# Side-chain swaps in a minibinder against the copper chaperone PCu(A)C

The target is the copper chaperone PCu(A)C.

Target sequence: MKLGLALMLAMGTAAAHDYQVGELKIAHPWTRATPPAAKMGGVFLSVNNLSKEGDTLLKAESEVAEQAELHQMSMVDGVMKMRQVPSINVPASGEVKLAPGGLHIMLINLKQALKEGEKIPLKLTFAKAGTVEVKVRVEAMGSQGVAPGAAH

Starting binder sequence: SAEALRRLEKAYRKLKRKYDRLLRRIERDGITDREPQMELAKMFPGMMVMEEQMAQMRQQLAQQ

Predicted structure:
């Protein structure tokens, strides 16, 4: 099977943008389009772990940016606080969501603006499951990023 | 409630004005430095959360 066929199988099911590496299912990787002068963009997705053993997201990489960082954001009394975290735990038989206002991947020093309708490559490295490439959908700047009815 | 939605809309406009002003300065001056770019990037998820909340509240009010 060709590499394009693996993407086609993920696109050919009822849930677009689903990916699997080992026992991890990665769903709905997305970002918003960026203004031309913005050099950073947040990437959001969820990871469902079918294994009874936990895993850990160690890093992310994309050719569209010079580097990527793992961040946690919170809002306290209207003040956005954001910090880099070294890794993101994926609980055994559980799910972790990377969503606006929480955990996310930050693309640093974008080489070009992220344009609506494009798909960008993102390589994710998990401690146990290994490395997988996903395609991140660039949504409109006003988008919520998920299909109607999908929980965050 | 309609009052809660109005307060959230006002807070959102304030944050968006700060975002637009910073973005306009970055565009005008060609700023690529990490600190102003990260400050811009911090406001973006905050606006996304507020947009989600407003959308949900508007939907709830429309069901009346």
């Amino acid at each position: 099977m060709k590499l394009g066929l693996a993407l086609m199988l993920a696109m050919g099911t009822a849930a677009a943008h689903d990916y699997q590496v080992g026992e991890l299912k990665i769903a709905h990787p997305w970002t918003r389009a960026t203004p031309p002068a913005a050099k950073m963009g947040g990437v959001f997705l969820s990871v469902n772990n079918l294994s009874k053993e936990g895993d850990t997201l160690l890093k992310a990489e994309s050719e569209v940016a010079e580097q990527a960082e793992l961040h946690q954001m919170s809002m306290v009394d209207g003040v956005m606080k954001m910090r880099q975290v070294p890794s993101i735990n994926v609980p055994a038989s559980g799910e972790v969501k990377l969503a606006p206002g929480g955990l996310h991947i930050m693309l640093i020093n974008l080489k070009q603006a992220l344009k609506e309708g494009e798909k960008i490559p993102l390589k994710l490295t998990f401690a146990k499951a290994g490395t997988v490439e996903v395609k991140v959908r660039v949504e409109a700047m006003g988008s919520q990023g998920v299909a109607p009815g999908a929980a965050h | 409630s309609a009052e809660a939605l109005r307060r959230l809309e006002k807070a959102y406009r304030k944050l968006k004005r700060k975002y637009d002003r910073l973005l306009r300065r970055i565009e005008r001056d060609g700023i690529t430095d990490r600190e102003p770019q990260m400050e811009l990037a911090k406001m973006f998820p905050g606006m996304m959360v507020m947009e989600e909340q407003m959308a949900q509240m508007r939907q709830q009010l429309a069901q009346q």

All structures and effects on binding described here are computed, and none is measured in an experiment.

## 1. Q37Y

Swapping Gln37, in the binder's second helix, for tyrosine makes predicted binding much weaker. The glutamine hydrogen-bonds to the backbone of target Ala37 and Lys39 and lies against Ala38, Lys39 and Met40 in the same stretch. With tyrosine, the binder cannot be placed reliably. A bulky ring probably cannot reproduce the way a slender amide meets this loop.

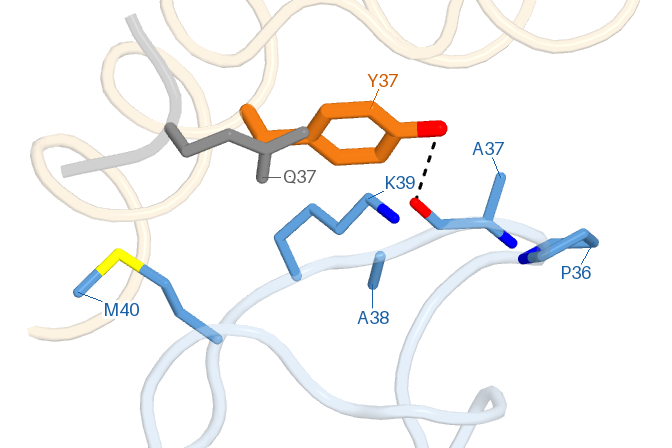
Q37Y beside target residues Pro36 to Met40, with the old side chain gray, the new one orange and the target's residues blue. Only one of the repeated predictions is pictured each time, with dashes for its possible hydrogen bonds; the text counts only contacts that most of the models share.

## 2. A41K

The A41K variant is predicted to bind far worse than the starting design. Binder Ala41, in the second helix, rests its methyl group against target Met40 and Met106. The lysine variant has no dependable docked arrangement, so its contacts are unknown. The likely difficulty is that a long, charged side chain is being introduced into a small, nonpolar space.

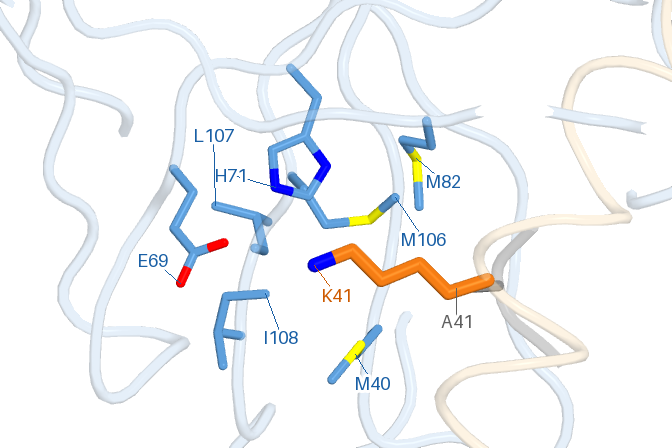
A41K laid onto the earlier design's pose, with target Met40, Glu69, His71, Met82 and Met106 among the residues drawn.

## 3. Q37L

With leucine in place of binder Gln37, predicted binding is again much weaker, and the binder's placement is uncertain. Leucine is close to glutamine in size but cannot form side-chain hydrogen bonds to the backbone of target Ala37 and Lys39. Together with the tyrosine result, this suggests that the amide itself matters and that nonpolar packing cannot replace it.

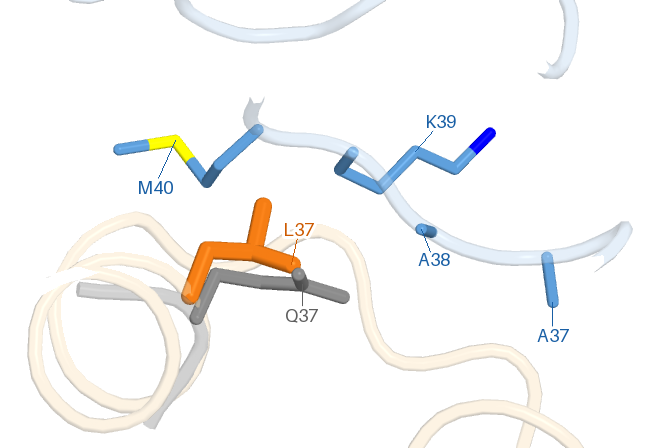
Q37L next to target Ala37, Ala38, Lys39 and Met40.

## 4. A41I

Isoleucine at binder position 41 leaves the design predicted to bind far worse. It keeps the alanine's contacts with target Met40 and Met106 and also reaches Met82, so the contacts alone do not explain the loss. Since a nonpolar replacement fares badly just as a charged one does, size is the probable constraint. Extra bulk may keep the helix from settling against the methionines.

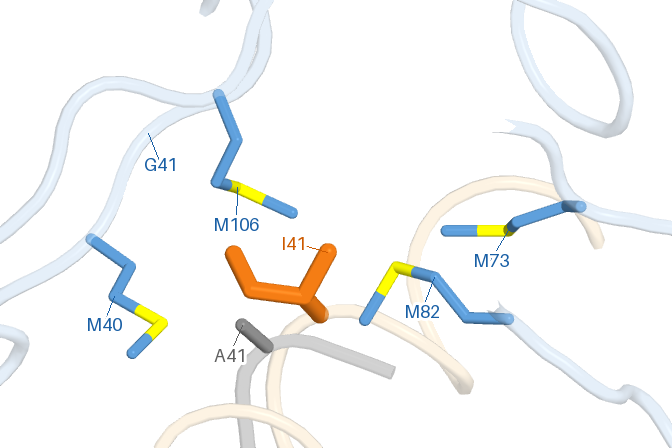
A41I among target Met40, Gly41, Met73, Met82 and Met106.

## 5. Q56F

The Q56F swap leaves predicted binding essentially unchanged. Position 56 lies late in the binder's second helix, where neither glutamine nor phenylalanine keeps a persistent contact with the target. The aromatic ring apparently has nothing to settle against, and the starting design remains the current lead.

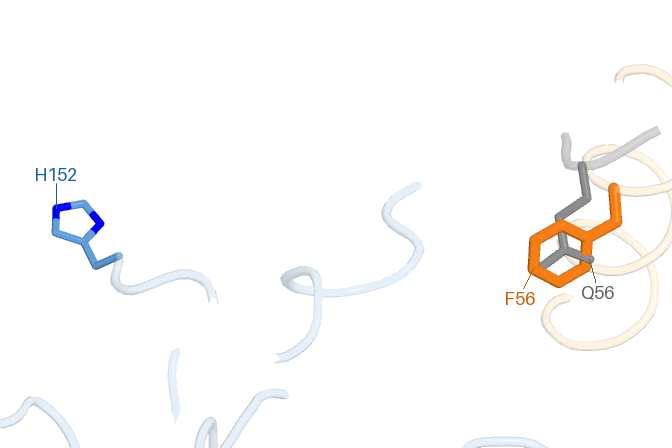
Q56F shown with target His152.

## 6. Y19F

Replacing Tyr19 of the binder's first helix with phenylalanine makes no appreciable difference to predicted binding. Either ring only grazes target Pro35. The swap removes just the hydroxyl group, which seems to contribute little at this edge of the interface, and it is not carried forward.

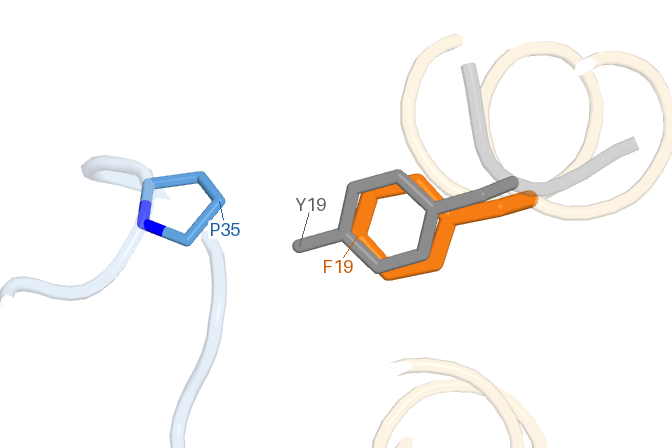
Y19F near target Pro35.

## 7. K42M

The K42M variant is predicted to bind about as well as the current lead. Binder Lys42, in the second helix, lies against target Met73 and Met82. Methionine preserves both contacts and adds Lys81. The shared feature, a long and flexible chain, may matter more here than the terminal charge. Lysine stays.

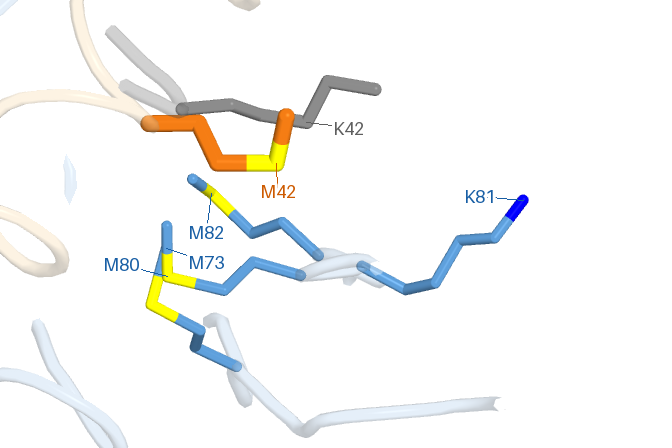
K42M with target Met73, Met80, Lys81 and Met82.

## 8. F44M

When binder Phe44 becomes methionine, predicted binding is stronger. This second-helix position lies against Arg32 on a target strand both before and after the swap, so no new partner accounts for the gain. One possibility is that the large phenyl ring fits awkwardly beside the arginine and a slimmer side chain sits more easily. The F44M variant becomes the current lead.

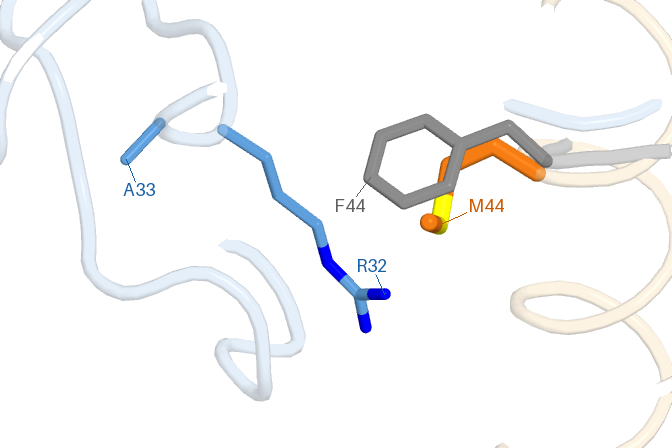
F44M beside target Arg32 and Ala33.

## 9. I26G

Predicted binding is weaker with glycine in place of Ile26 in the binder's first helix. Isoleucine covers target Ala37, which glycine hardly reaches. Nearby contacts rearrange: binder Leu23 picks up target Ala37 and Ala38, and binder Thr32 meets target Lys39, while binder Leu40 loses target Ala38. These gains appear not to repay the lost packing, and glycine may also loosen the helix.

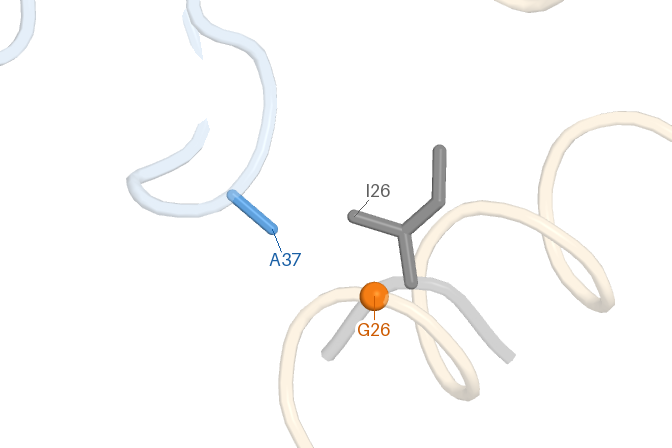
I26G opposite target Ala37.

## 10. E52D

Shortening binder Glu52 to aspartate has no clear effect on predicted binding. In the current lead, this second-helix residue only brushes target Gln144, and aspartate does the same. The charge is conserved, and so marginal a contact seems indifferent to chain length. Glutamate is retained.

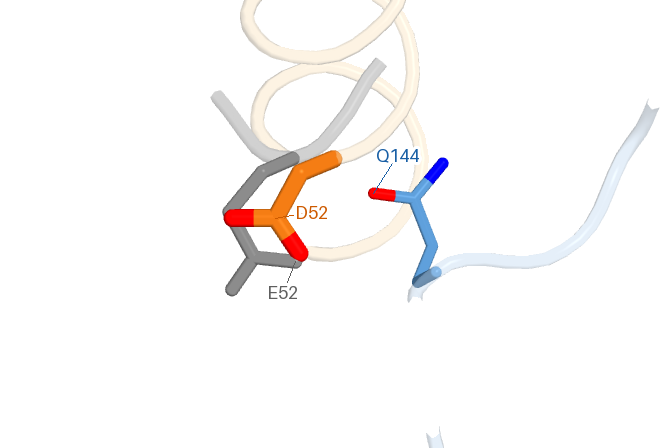
E52D near target Gln144.

## 11. L40Y

The L40Y variant is predicted to bind worse than the current lead. Binder Leu40, in the second helix, sits against target Ala38, and tyrosine keeps that contact while extending to Pro35. The contacts therefore give no direct reason for the decline. The larger, more polar ring may crowd the target loop, which neighbouring binder residues also engage.

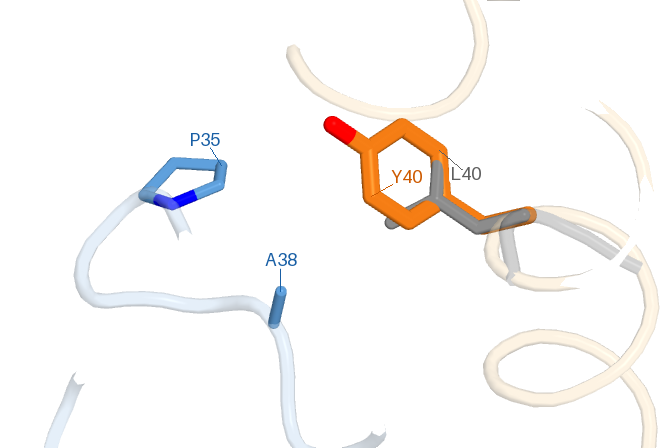
L40Y with target Pro35 and Ala38.

## 12. T32S

Serine in place of binder Thr32 leaves predicted binding much as it was. The threonine, in the loop between the helices, makes only a glancing contact with target Lys39, and serine, lacking its methyl group, makes no lasting one. That touch appears dispensable, and the current lead is unchanged.

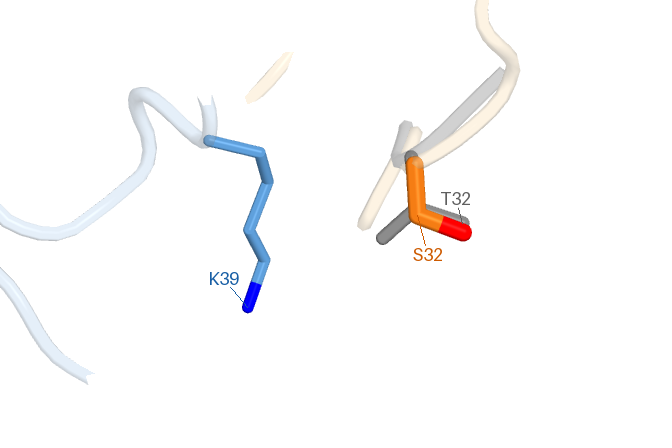
T32S near target Lys39.

## 13. P45L

Exchanging binder Pro45 for leucine gives a variant that is predicted to bind better. The proline, in the second helix, contacts target Met73 and Pro100. Leucine keeps both and also reaches the target's Phe44 and His104, although binder Ala41 loses touch with target Met40. Leucine plausibly fills this largely nonpolar patch more completely. It also restores the backbone NH that proline lacks, which may steady the helix. The current lead now carries F44M and P45L.

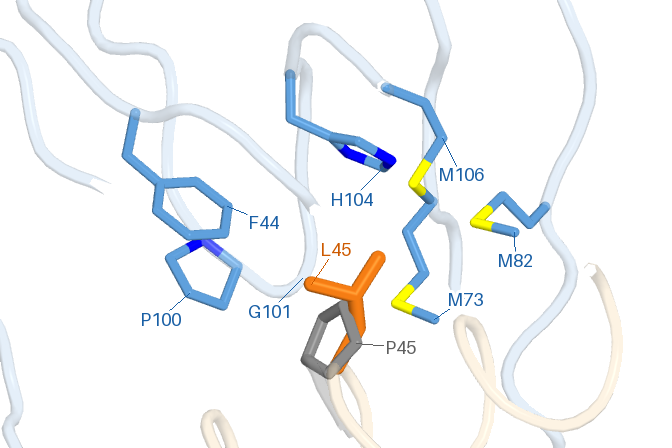
P45L with target Phe44, Met73, Met82, Pro100, Gly101, His104 and Met106.

## 14. V49I

With the V49I swap, predicted binding holds level. Binder Val49, one helical turn beyond Leu45, touches target Pro100, and isoleucine extends this to Met73, Met75 and Gly101. Meanwhile, binder Leu45 gives up target Met73. The neighbours may be competing for the same surface, with little net benefit, and valine stays.

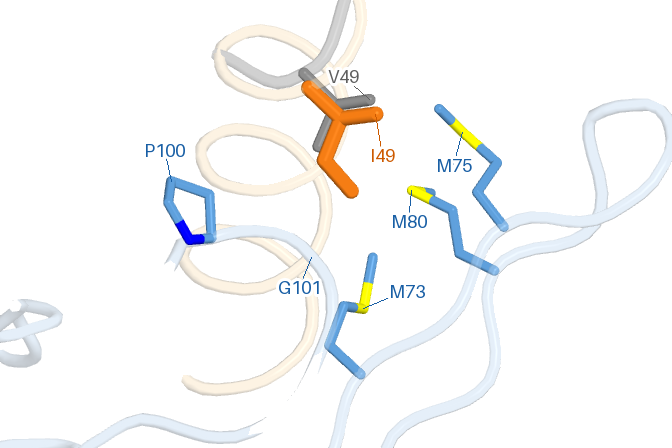
V49I among target Met73, Met75, Met80, Pro100 and Gly101.

## 15. R34K

The R34K variant is predicted to bind neither better nor worse. Binder Arg34, early in the second helix, forms a salt bridge with Glu69 on a target strand. Lysine maintains the bridge and also leans on target Met40. Either long, positively charged side chain seems adequate, and arginine is kept.

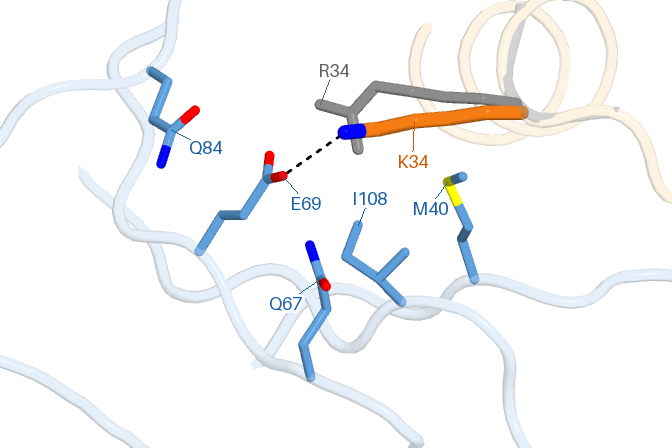
R34K with target Met40, Gln67, Glu69, Gln84 and Ile108.

## 16. M44H

Histidine at binder position 44 gives predicted binding comparable to that of the current lead. It lies against target Arg32 just as methionine does. The site thus seems to accept a small polar ring, which argues against a specific need for sulfur or for a flexible chain. Methionine remains.

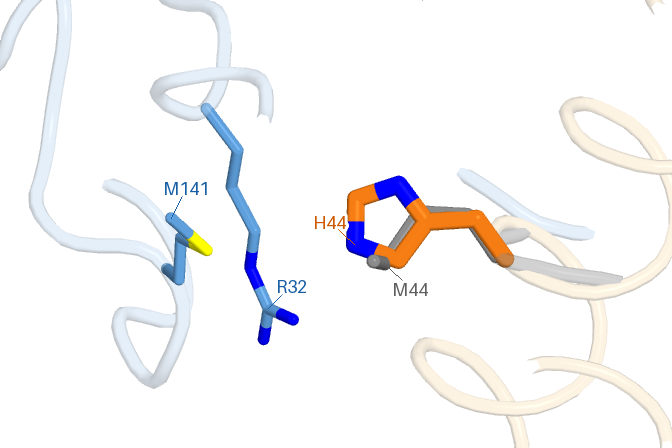
M44H with target Arg32 and Met141.

## 17. M44L

Predicted binding is also about the same when binder Met44 becomes leucine, even though leucine scarcely meets target Arg32. Close packing on the arginine therefore seems unnecessary. Methionine, histidine and leucine are all smaller than phenylalanine, consistent with the earlier gain coming from reduced bulk, although the last two are assessed only with Leu45 present. The swap is not adopted.

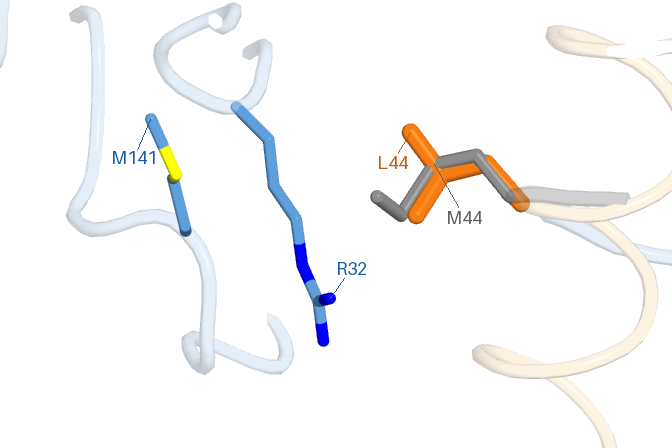
M44L with target Arg32 and Met141.

## 18. A41R

Swapping binder Ala41 for arginine makes predicted binding far weaker. In the current lead, the alanine rests on target Met106. Arginine instead forms a salt bridge with target Glu69, the binder shifts position, and its Met44 comes away from target Arg32. As with lysine and isoleucine, the side chain is probably too large for this spot, and the new charge pair does not make up for the disturbance.

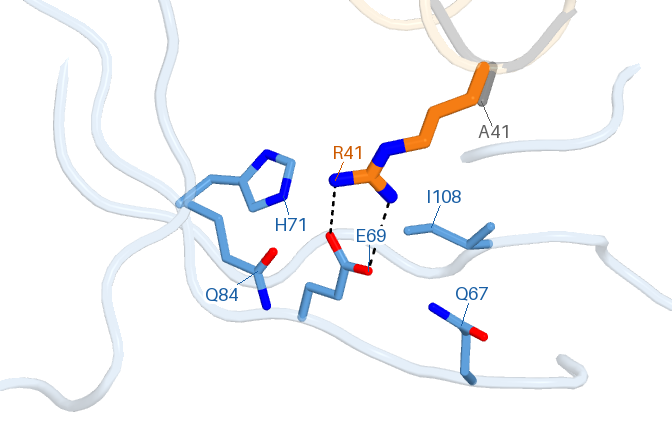
A41R with the old binder laid onto the new pose, showing target Gln67, Glu69, His71, Gln84 and Ile108.

## The final design

The best design overall carries F44M and P45L. It is predicted to bind far better than the starting design, and its interface is modelled with confidence.

Final binder sequence: SAEALRRLEKAYRKLKRKYDRLLRRIERDGITDREPQMELAKMMLGMMVMEEQMAQMRQQLAQQ

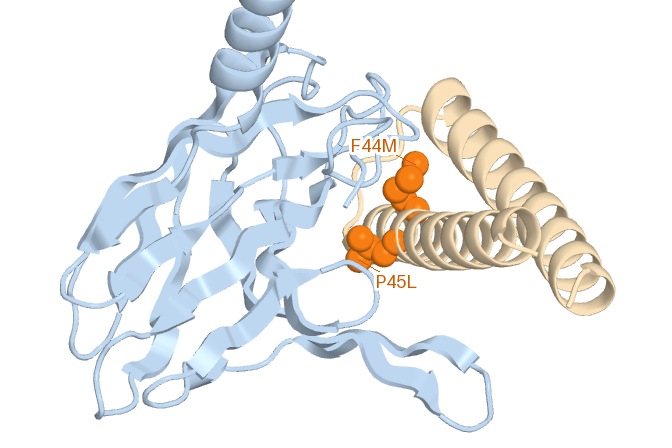
The whole final complex, with the target pale blue, the binder pale orange and the side chains that differ from the start as orange spheres.

## What the target wants from a binder

The predictions favor a helix laid closely across the target's methionine-rich surface, with its most sensitive points at binder positions 37 and 41. Position 37 calls for glutamine, whose amide bonds to the backbone of target Ala37 and Lys39. Position 41 calls for a side chain as small as alanine against target Met106.

Around these, the models favor leucine over proline at binder position 45, facing target Phe44, Met73, Pro100 and His104. At binder position 44, a medium-sized residue such as methionine, histidine or leucine serves. Binder Ile26 and Leu40 provide aliphatic cover for target Ala37 and Ala38. Arginine or lysine at binder position 34 pairs with target Glu69, and a long chain at position 42 lies along target Met82. In the final model, binder Lys42 also hydrogen-bonds to the backbone of target Met80.

Other contacts persist from start to finish, though no swap probes their importance. Binder Met38 sits against target Met40, His71 and Met82, and binder Met48 against target Trp30, Arg32, Phe44 and Pro100. Binder Glu51 forms a salt bridge with target Arg32, while binder Leu23 and Glu27 touch target Pro35 and Ala37, respectively.

On the binder, the predictions argue against enlarging position 41, removing the amide at 37, placing large aromatic rings at 40 or 44, and cutting 26 back to glycine. The swaps tried at 19, 32, 49, 52 and 56 change little. Added contacts count in a design's favor mainly when they leave the surrounding fit intact, and they are not in themselves a sign of stronger predicted binding.